Side-chain replacements in a nanobody directed at a Skermanella MIP18 family-like protein

The target is the MIP18 family-like domain-containing protein from Skermanella.

Target sequence: MTPNTPEAAAWDALTQVIDPETELSIVNMGLVYDIDGTPDGLLVRLTLTHPSCPMGELIVQQAEKALAAISTPACSARIELTFDPPWTPDLITPEGRRQLDRAGD

Starting nanobody, numbered sequentially along the chain: EVQLVESGGGLVQPGGSLRLSCAASGFAFDGSHMSWVRQAPGKGLEWVATISYNGSDIDYVDSVKGRFTISRDNAKKSLYLQMNSLRAEDTAVYYCARVRPTNREIAYRGQGTLVTVSS

Backbone model:
């Protein structure tokens, strides 16, 4: 189904960005805190499992690439990297938890 | 202007069913995670169920699993809660809410619809 809003398109695009340590999308890891529409475009609030995550720059770059693919001159997306609140494993989504359970340990 | 308008509440006997609806406007409904929350008389808010922006991810509080079904229709900008096998403890004002997906923090909610389950 084609999304009707830029926000829906952004959620779909970010689902394709995979955390290589868990093999879960960053959405299922709970790393995307919010996608919010503003007059100038979309604000994506993104986090990492910790501020010194060695894969952090790759994840941010892949998220930026995914958002660029759906951006238009009228509606672009920007990422705000934040660690407030700090990420915890409780933020993994139900689908993320199901995928981890199917993979075993 | 963001609006969330709940409907479908009423008086029902134990074991009965109700279907709640929420009409949404003023925000990107198909890009928003949505929840039902409820408040029993004299109590705080209790989270009931959450559904992801596209319906692919759904979660319920344990006390309603198997009895309640959350759903959404993004074309109609509507959120639903089918409530079956209702019990007296389900009596509450039910609110439709736009939530942040990570912690279910309520960004917006409606005025609520009252459900009374009365013996």
């Amino acid at each position: 189904m084609t999304p009707n809003t830029p926000e829906a398109a952004a959620w779909d695009a970010l689902t394709q960005v995979i955390d290589p340590e868990t093999e879960l999308s960053i959405v299922n890891m709970g790393l995307v805190y919010d996608i919010d529409g503003t007059p100038d475009g979309l604000l994506v609030r993104l986090t990492l499992t910790h501020p010194s995550c060695p894969m952090g720059e790759l994840i941010v770059q892949q998220a930026e690439k995914a958002l660029a693919a759906i951006s238009t001159p009228a509606c672009s997306a920007r990422i705000e990297l934040t660690f407030d609140p700090p990420w915890t494993p409780d933020l993994i989504t139900p689908e993320g938890r199901r995928q981890l359970d199917r993979a075993g340990d | 202007e963001v609006q969330l308008v709940e409907s479908g509440g009423g008086l029902v006997q134990p074991g009965g069913s109700l279907r709640l609806s929420c009409a949404a406007s003023g925000f990107a409904f198909d890009g928003s995670h949505m929840s039902w929350v409820r408040q029993a008389p004299g109590k705080g808010l209790e989270w009931v169920a959450t559904i992801s922006y596209n319906g692919s991810d759904i979660d319920y509080v344990d006390s309603v699993k198997g009895r309640f079904t959350i759903s959404r229709d993004n074309a109609k900008k509507s959120l639903y809660l089918q409530m079956n096998s209702l019990r007296a403890e389900d009596t509450a004002v039910y609110y439709c809410a736009r939530v942040r997906p990570t912690n279910r923090e309520i960004a917006y909610r409606g005025q609520g619809t009252l459900v009374t389950v009365s013996s």

All structures and all changes in binding described here are computational predictions, and none has been checked by experiment.

The first candidate combines D30Q in CDR1 with D59V in CDR2, and the pair is predicted to be severely damaging. In the starting nanobody, D30 hydrogen-bonds to target T5 and to the backbone of N4 and T5, while D59 rests against target P94. The candidate cannot be placed reliably on the target, and the loss cannot be assigned to either replacement alone.

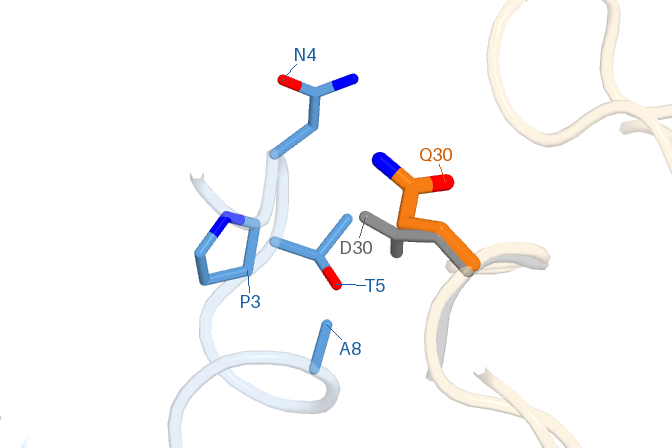
D30Q overlaid on the earlier pose, with the old side chain in gray, the new one in orange and target P3, N4, T5 and A8 in blue. These views use one predicted model apiece and draw its polar contacts as dashes; the text goes by what most predictions agree on, which may be fewer bonds.

D57F, in CDR2, is also predicted to be highly damaging. The aspartate lies against target P94 and E95, hydrogen-bonds to the E95 backbone and forms a salt bridge with the target's R98. No dependable complex emerges with phenylalanine, whose bulky ring could supply neither polar interaction.

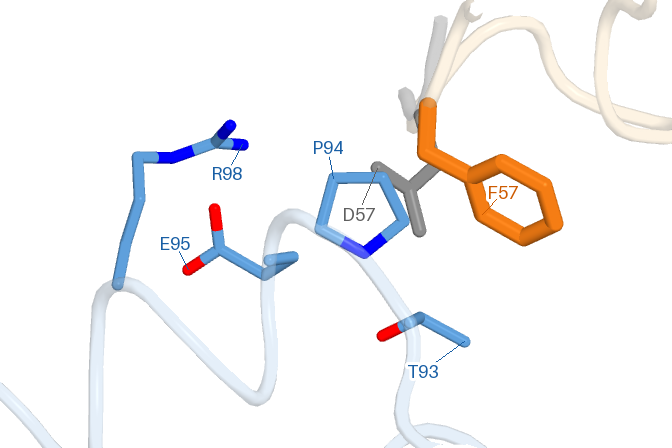
D57F beside target T93, P94, E95 and R98.

For Y53K/R100Y, the predicted effect is damaging. Binder Y53, in CDR2, contacts target A8, W11 and D12 and hydrogen-bonds to both the side chain and backbone of D12, while R100, in CDR3, pairs with target D34. Both sets of interactions are at risk, but the candidate's binding mode is uncertain and the two effects cannot be separated.

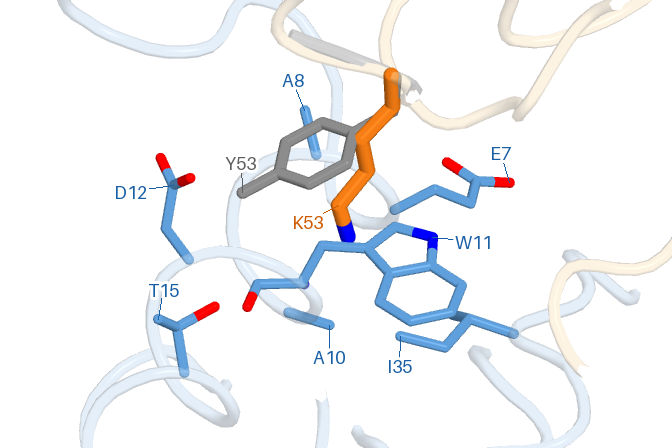
Y53K superimposed on the earlier pose, near target A8, W11, D12 and T15.

The CDR3 replacement R98F is predicted to do severe damage. Binder R98 forms a salt bridge with target D34, and the phenylalanine variant has no well-defined position on the target. One possible reason is that a rigid, nonpolar ring is hard to accommodate beside this acidic strand.

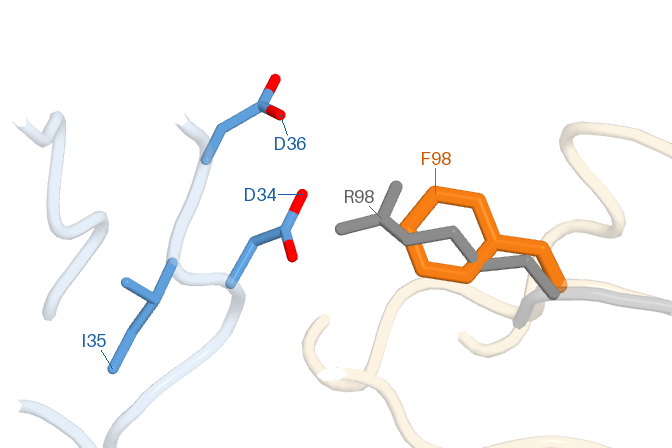
R98F laid onto the earlier pose, with target D34, I35 and D36.

D57N is predicted to be advantageous, and this candidate takes over from the starting sequence as the working design. Asparagine gives up the salt bridge to target R98 but keeps the contact with P94 and the hydrogen bond to the E95 backbone. It also touches target T93 and hydrogen-bonds to N28. An amide is about the size of the carboxylate it replaces and can donate as well as accept hydrogen bonds, which may suit this site better than a negative charge.

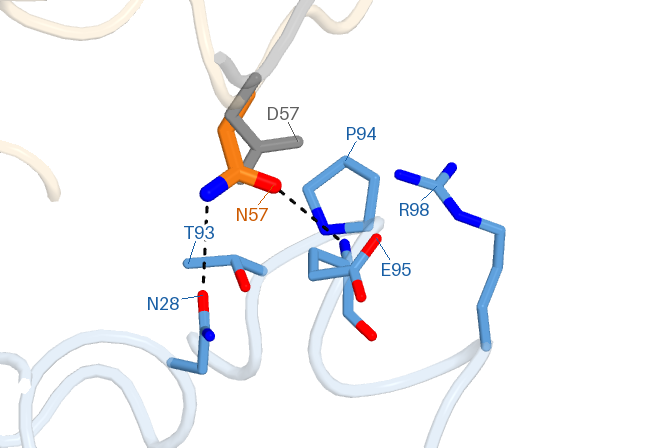
D57N among target N28, T93, P94, E95 and R98.

At the neighboring CDR2 position, S56R is predicted to be tolerated, with no clear change, and the working design keeps its serine. S56 has no persistent contact with the target, whereas arginine reaches target E95 to form a salt bridge. Meanwhile, binder D59 loses its contact with target P94. The gain and loss may cancel, or the new ion pair may simply contribute little.

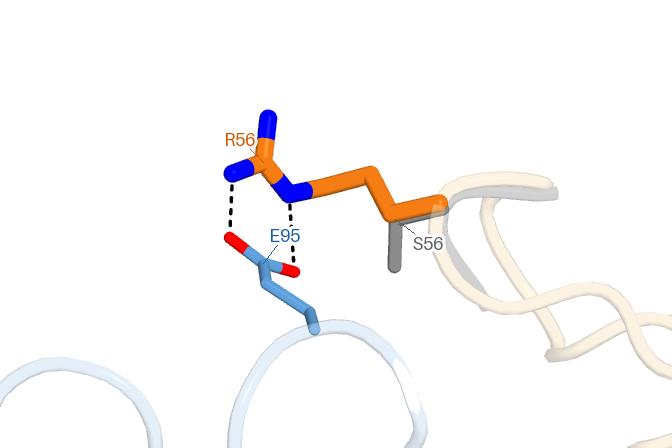
S56R and target E95.

In CDR1, A28S comes out as damaging in the prediction. Alanine sits against target T5 and E7, and serine keeps both contacts while adding hydrogen bonds to both residues. The contacts therefore do not explain the result, although the new bonds may fail to repay the cost of stripping water from a hydroxyl group.

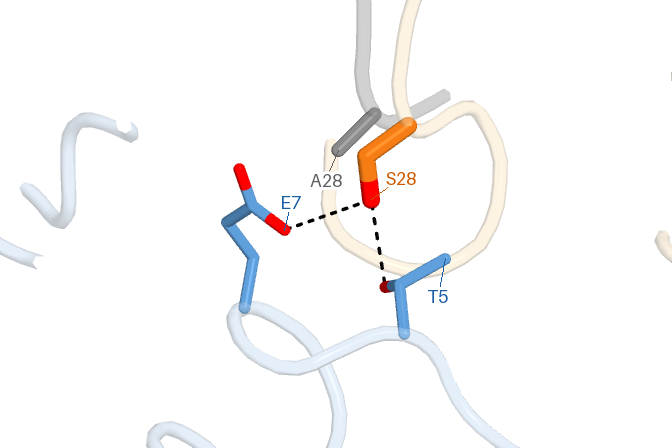
A28S next to target T5 and E7.

The candidate carrying D59A is predicted to suffer severe damage. The aspartate's only steady contact is with target P94, yet shortening it to alanine leaves no credible bound arrangement. That contact hardly accounts for so large an effect, since it disappeared without penalty in the S56R candidate. D59 may instead matter through its charge or by supporting the shape of CDR2.

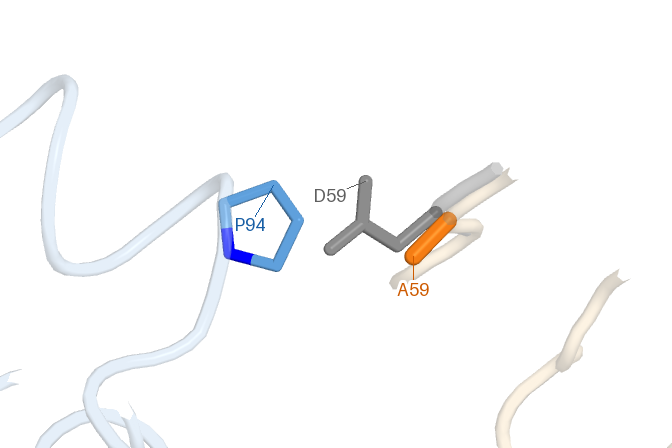
D59A and target P94.

R98N is predicted to be tolerated, leaving binding essentially unchanged, and is not carried forward. In the working design, binder R98 forms salt bridges with target D34 and D36 and a hydrogen bond to the I35 backbone. Asparagine makes no lasting target contact, although binder T102 gains one with target P85. The arginine's interactions thus appear dispensable, which suggests that the earlier R98F result owes more to the added ring than to the missing charge.

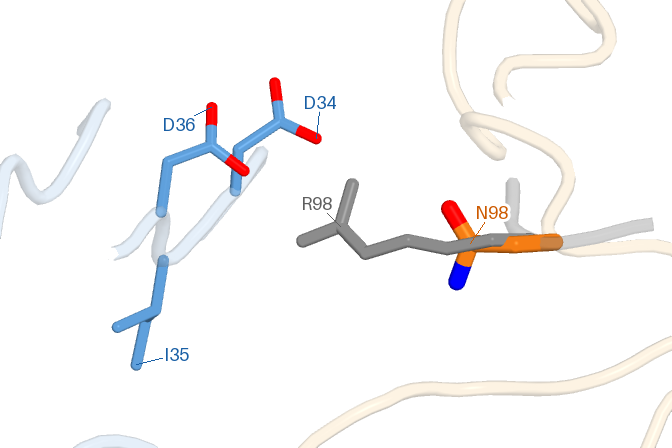
R98N alongside target D34, I35 and D36.

With Y53M, the prediction is strongly damaging. The tyrosine combines packing against target A8, W11 and D12 with hydrogen bonds to D12, and the methionine variant yields no trustworthy complex. Methionine is hydrophobic but, like the lysine tried earlier, lacks both ring and hydroxyl, so the site may depend on that combination.

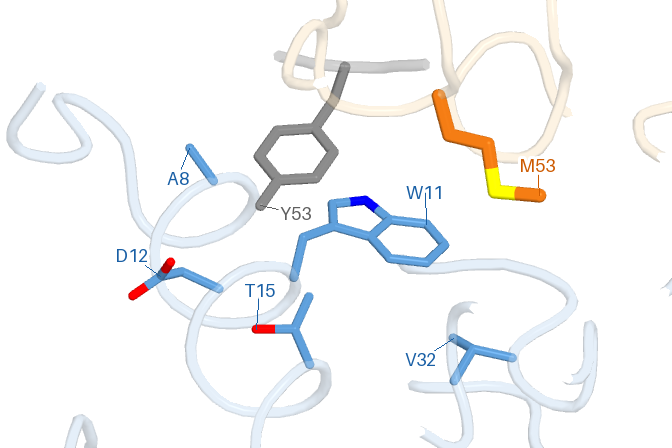
Y53M with target A8, W11, D12, T15 and V32.

The CDR1 pair D30S/H33N is predicted to be very damaging. It alters both the aspartate that hydrogen-bonds to target N4 and T5 and the histidine that lies against target W11. The smaller side chains may fall short of these partners, but the bound geometry is unresolved and either replacement could be responsible.

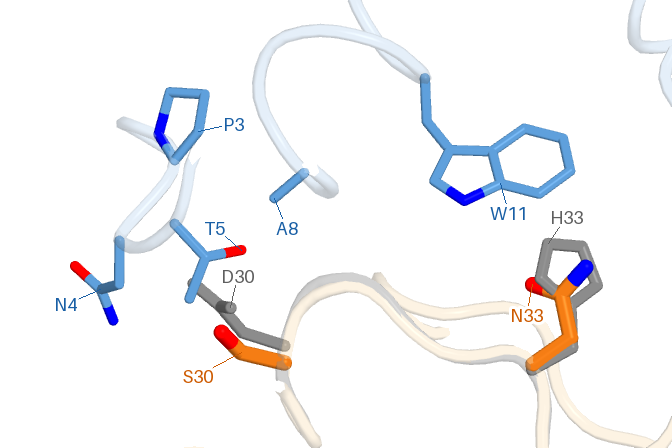
D30S/H33N near target N4, T5, A8 and W11.

N57S is likewise predicted to be severely damaging. Binder N57 spans target N28, T93, P94 and the E95 backbone, whereas the serine variant cannot be positioned with confidence. Taken with the aspartate and phenylalanine results, this suggests a need for a polar side chain of a particular length, with serine too short and phenylalanine too large and nonpolar.

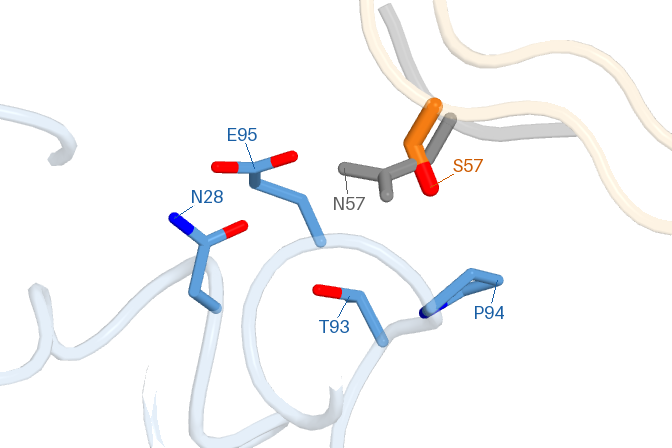
N57S among target N28, T93, P94 and E95.

In CDR3, P101L is predicted to be advantageous and joins D57N in the working design. Proline contacts target W11 and Y33. Leucine leaves W11, packs against Y33 and P85, and forms a backbone-to-backbone hydrogen bond with Y33. Unlike proline, it has a backbone NH and a less restricted main chain, so the benefit may come from pairing with the target strand as well as from new hydrophobic contact.

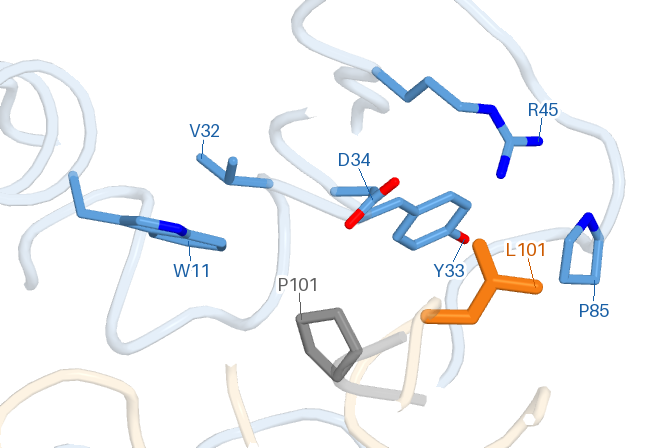
P101L with target W11, Y33, D34 and P85.

Against this new working design, R100Y is predicted to be damaging. Binder R100 lies along target D34 and forms salt bridges with D34 and D36. Tyrosine preserves the packing on D34 but neither ion pair, which points to a preference for positive charge at this position.

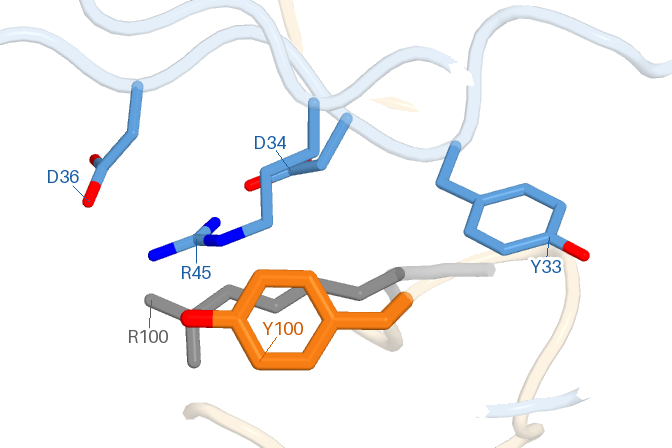
R100Y beside target Y33, D34, D36 and R45.

Heavy damage is predicted for D30L/G31K. Leucine cannot reproduce the side-chain hydrogen bonds from binder D30 to target N4 and T5. Lysine adds bulk where the backbone of binder G31 comes close enough to hydrogen-bond to target W11. Either could disturb CDR1, and no reliable model of the complex is available to distinguish them.

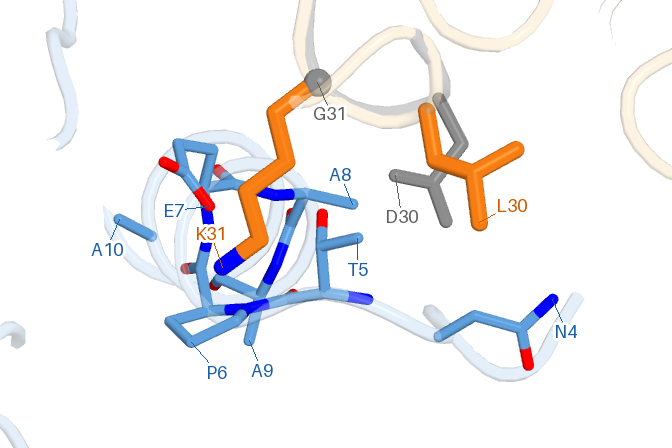
D30L/G31K overlaid on the earlier pose, with the target segment from N4 to A10.

R100K is predicted to be advantageous and is carried forward. Lysine retains the packing and salt bridge with target D34, loses the bridge to D36 and sits near the like-charged target R45. These contacts do not explain an improvement. The comparison with tyrosine argues for keeping a cation, and the smaller charged group of lysine may fit this site more easily than that of arginine.

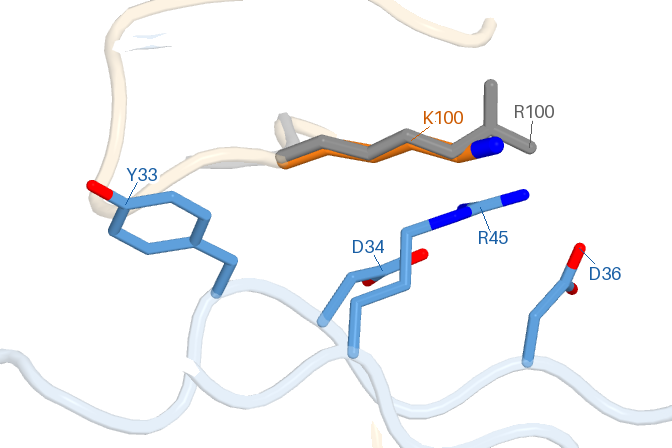
R100K beside target Y33, D34, D36 and R45.

The combination S56R/T102L is predicted to be advantageous, and both replacements enter the working design. Binder T102 only grazes target G30, V32, Y33 and L91, whereas leucine settles against G30, Y33 and L91. At binder position 56, where serine has no steady contact, arginine just brushes target E95. Elsewhere, binder L101 gains a backbone hydrogen bond to target D34, and binder R104 meets target P85. Binder R98 trades its bonds to target D34 and I35 for a salt bridge with D36, and binder D59 parts from target P94. Fuller hydrophobic packing by leucine is a plausible explanation, given that S56R was neutral in an earlier background, but T102L is not tested alone.

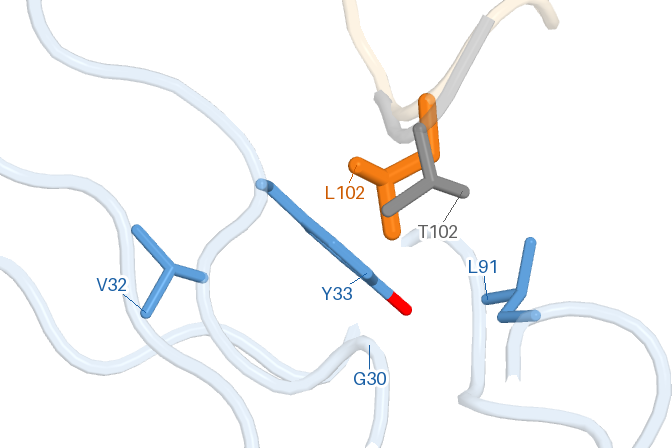
T102L among target G30, V32, Y33 and L91.

The best design of the series carries S56R/D57N/R100K/P101L/T102L. Its interface is modelled with confidence, and it is predicted to bind far better than the starting nanobody.

Final sequence: EVQLVESGGGLVQPGGSLRLSCAASGFAFDGSHMSWVRQAPGKGLEWVATISYNGRNIDYVDSVKGRFTISRDNAKKSLYLQMNSLRAEDTAVYYCARVKLLNREIAYRGQGTLVTVSS

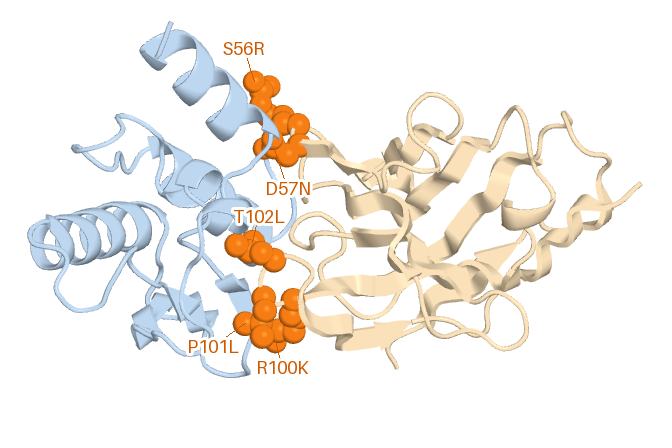
The whole final complex, with the target in pale blue, the binder in pale orange and the side chains that differ from the start as orange spheres.

The predictions favor a binder that engages three regions of this target. At the target's N-terminal segment and the helix bearing W11 and D12, they favor a small nonpolar residue at binder position 28 and a tyrosine at 53 that both packs and hydrogen-bonds. Binder D30, G31 and H33 also seem worth preserving, although they are altered only in double replacements. At target T93 to E95, the preferred partner is asparagine at binder position 57, with aspartate kept at 59 even though it makes no steady target contact in the final model. Position 56 accepts serine or arginine.

Along the target strand from Y33 to D36, and at nearby P85 and L91, the predictions favor a cation at binder position 100, preferably lysine, followed by leucines at 101 and 102, with R104 adding further contact. Binder position 98 accepts arginine or asparagine. They disfavor phenylalanine at 57 or 98, tyrosine at 100, methionine at 53, and shortened side chains at 57 or 59. They also give no reason to add polar contacts for their own sake, since the extra salt bridge at 56 brings no predicted gain and the extra hydrogen bonds at 28 accompany a predicted loss.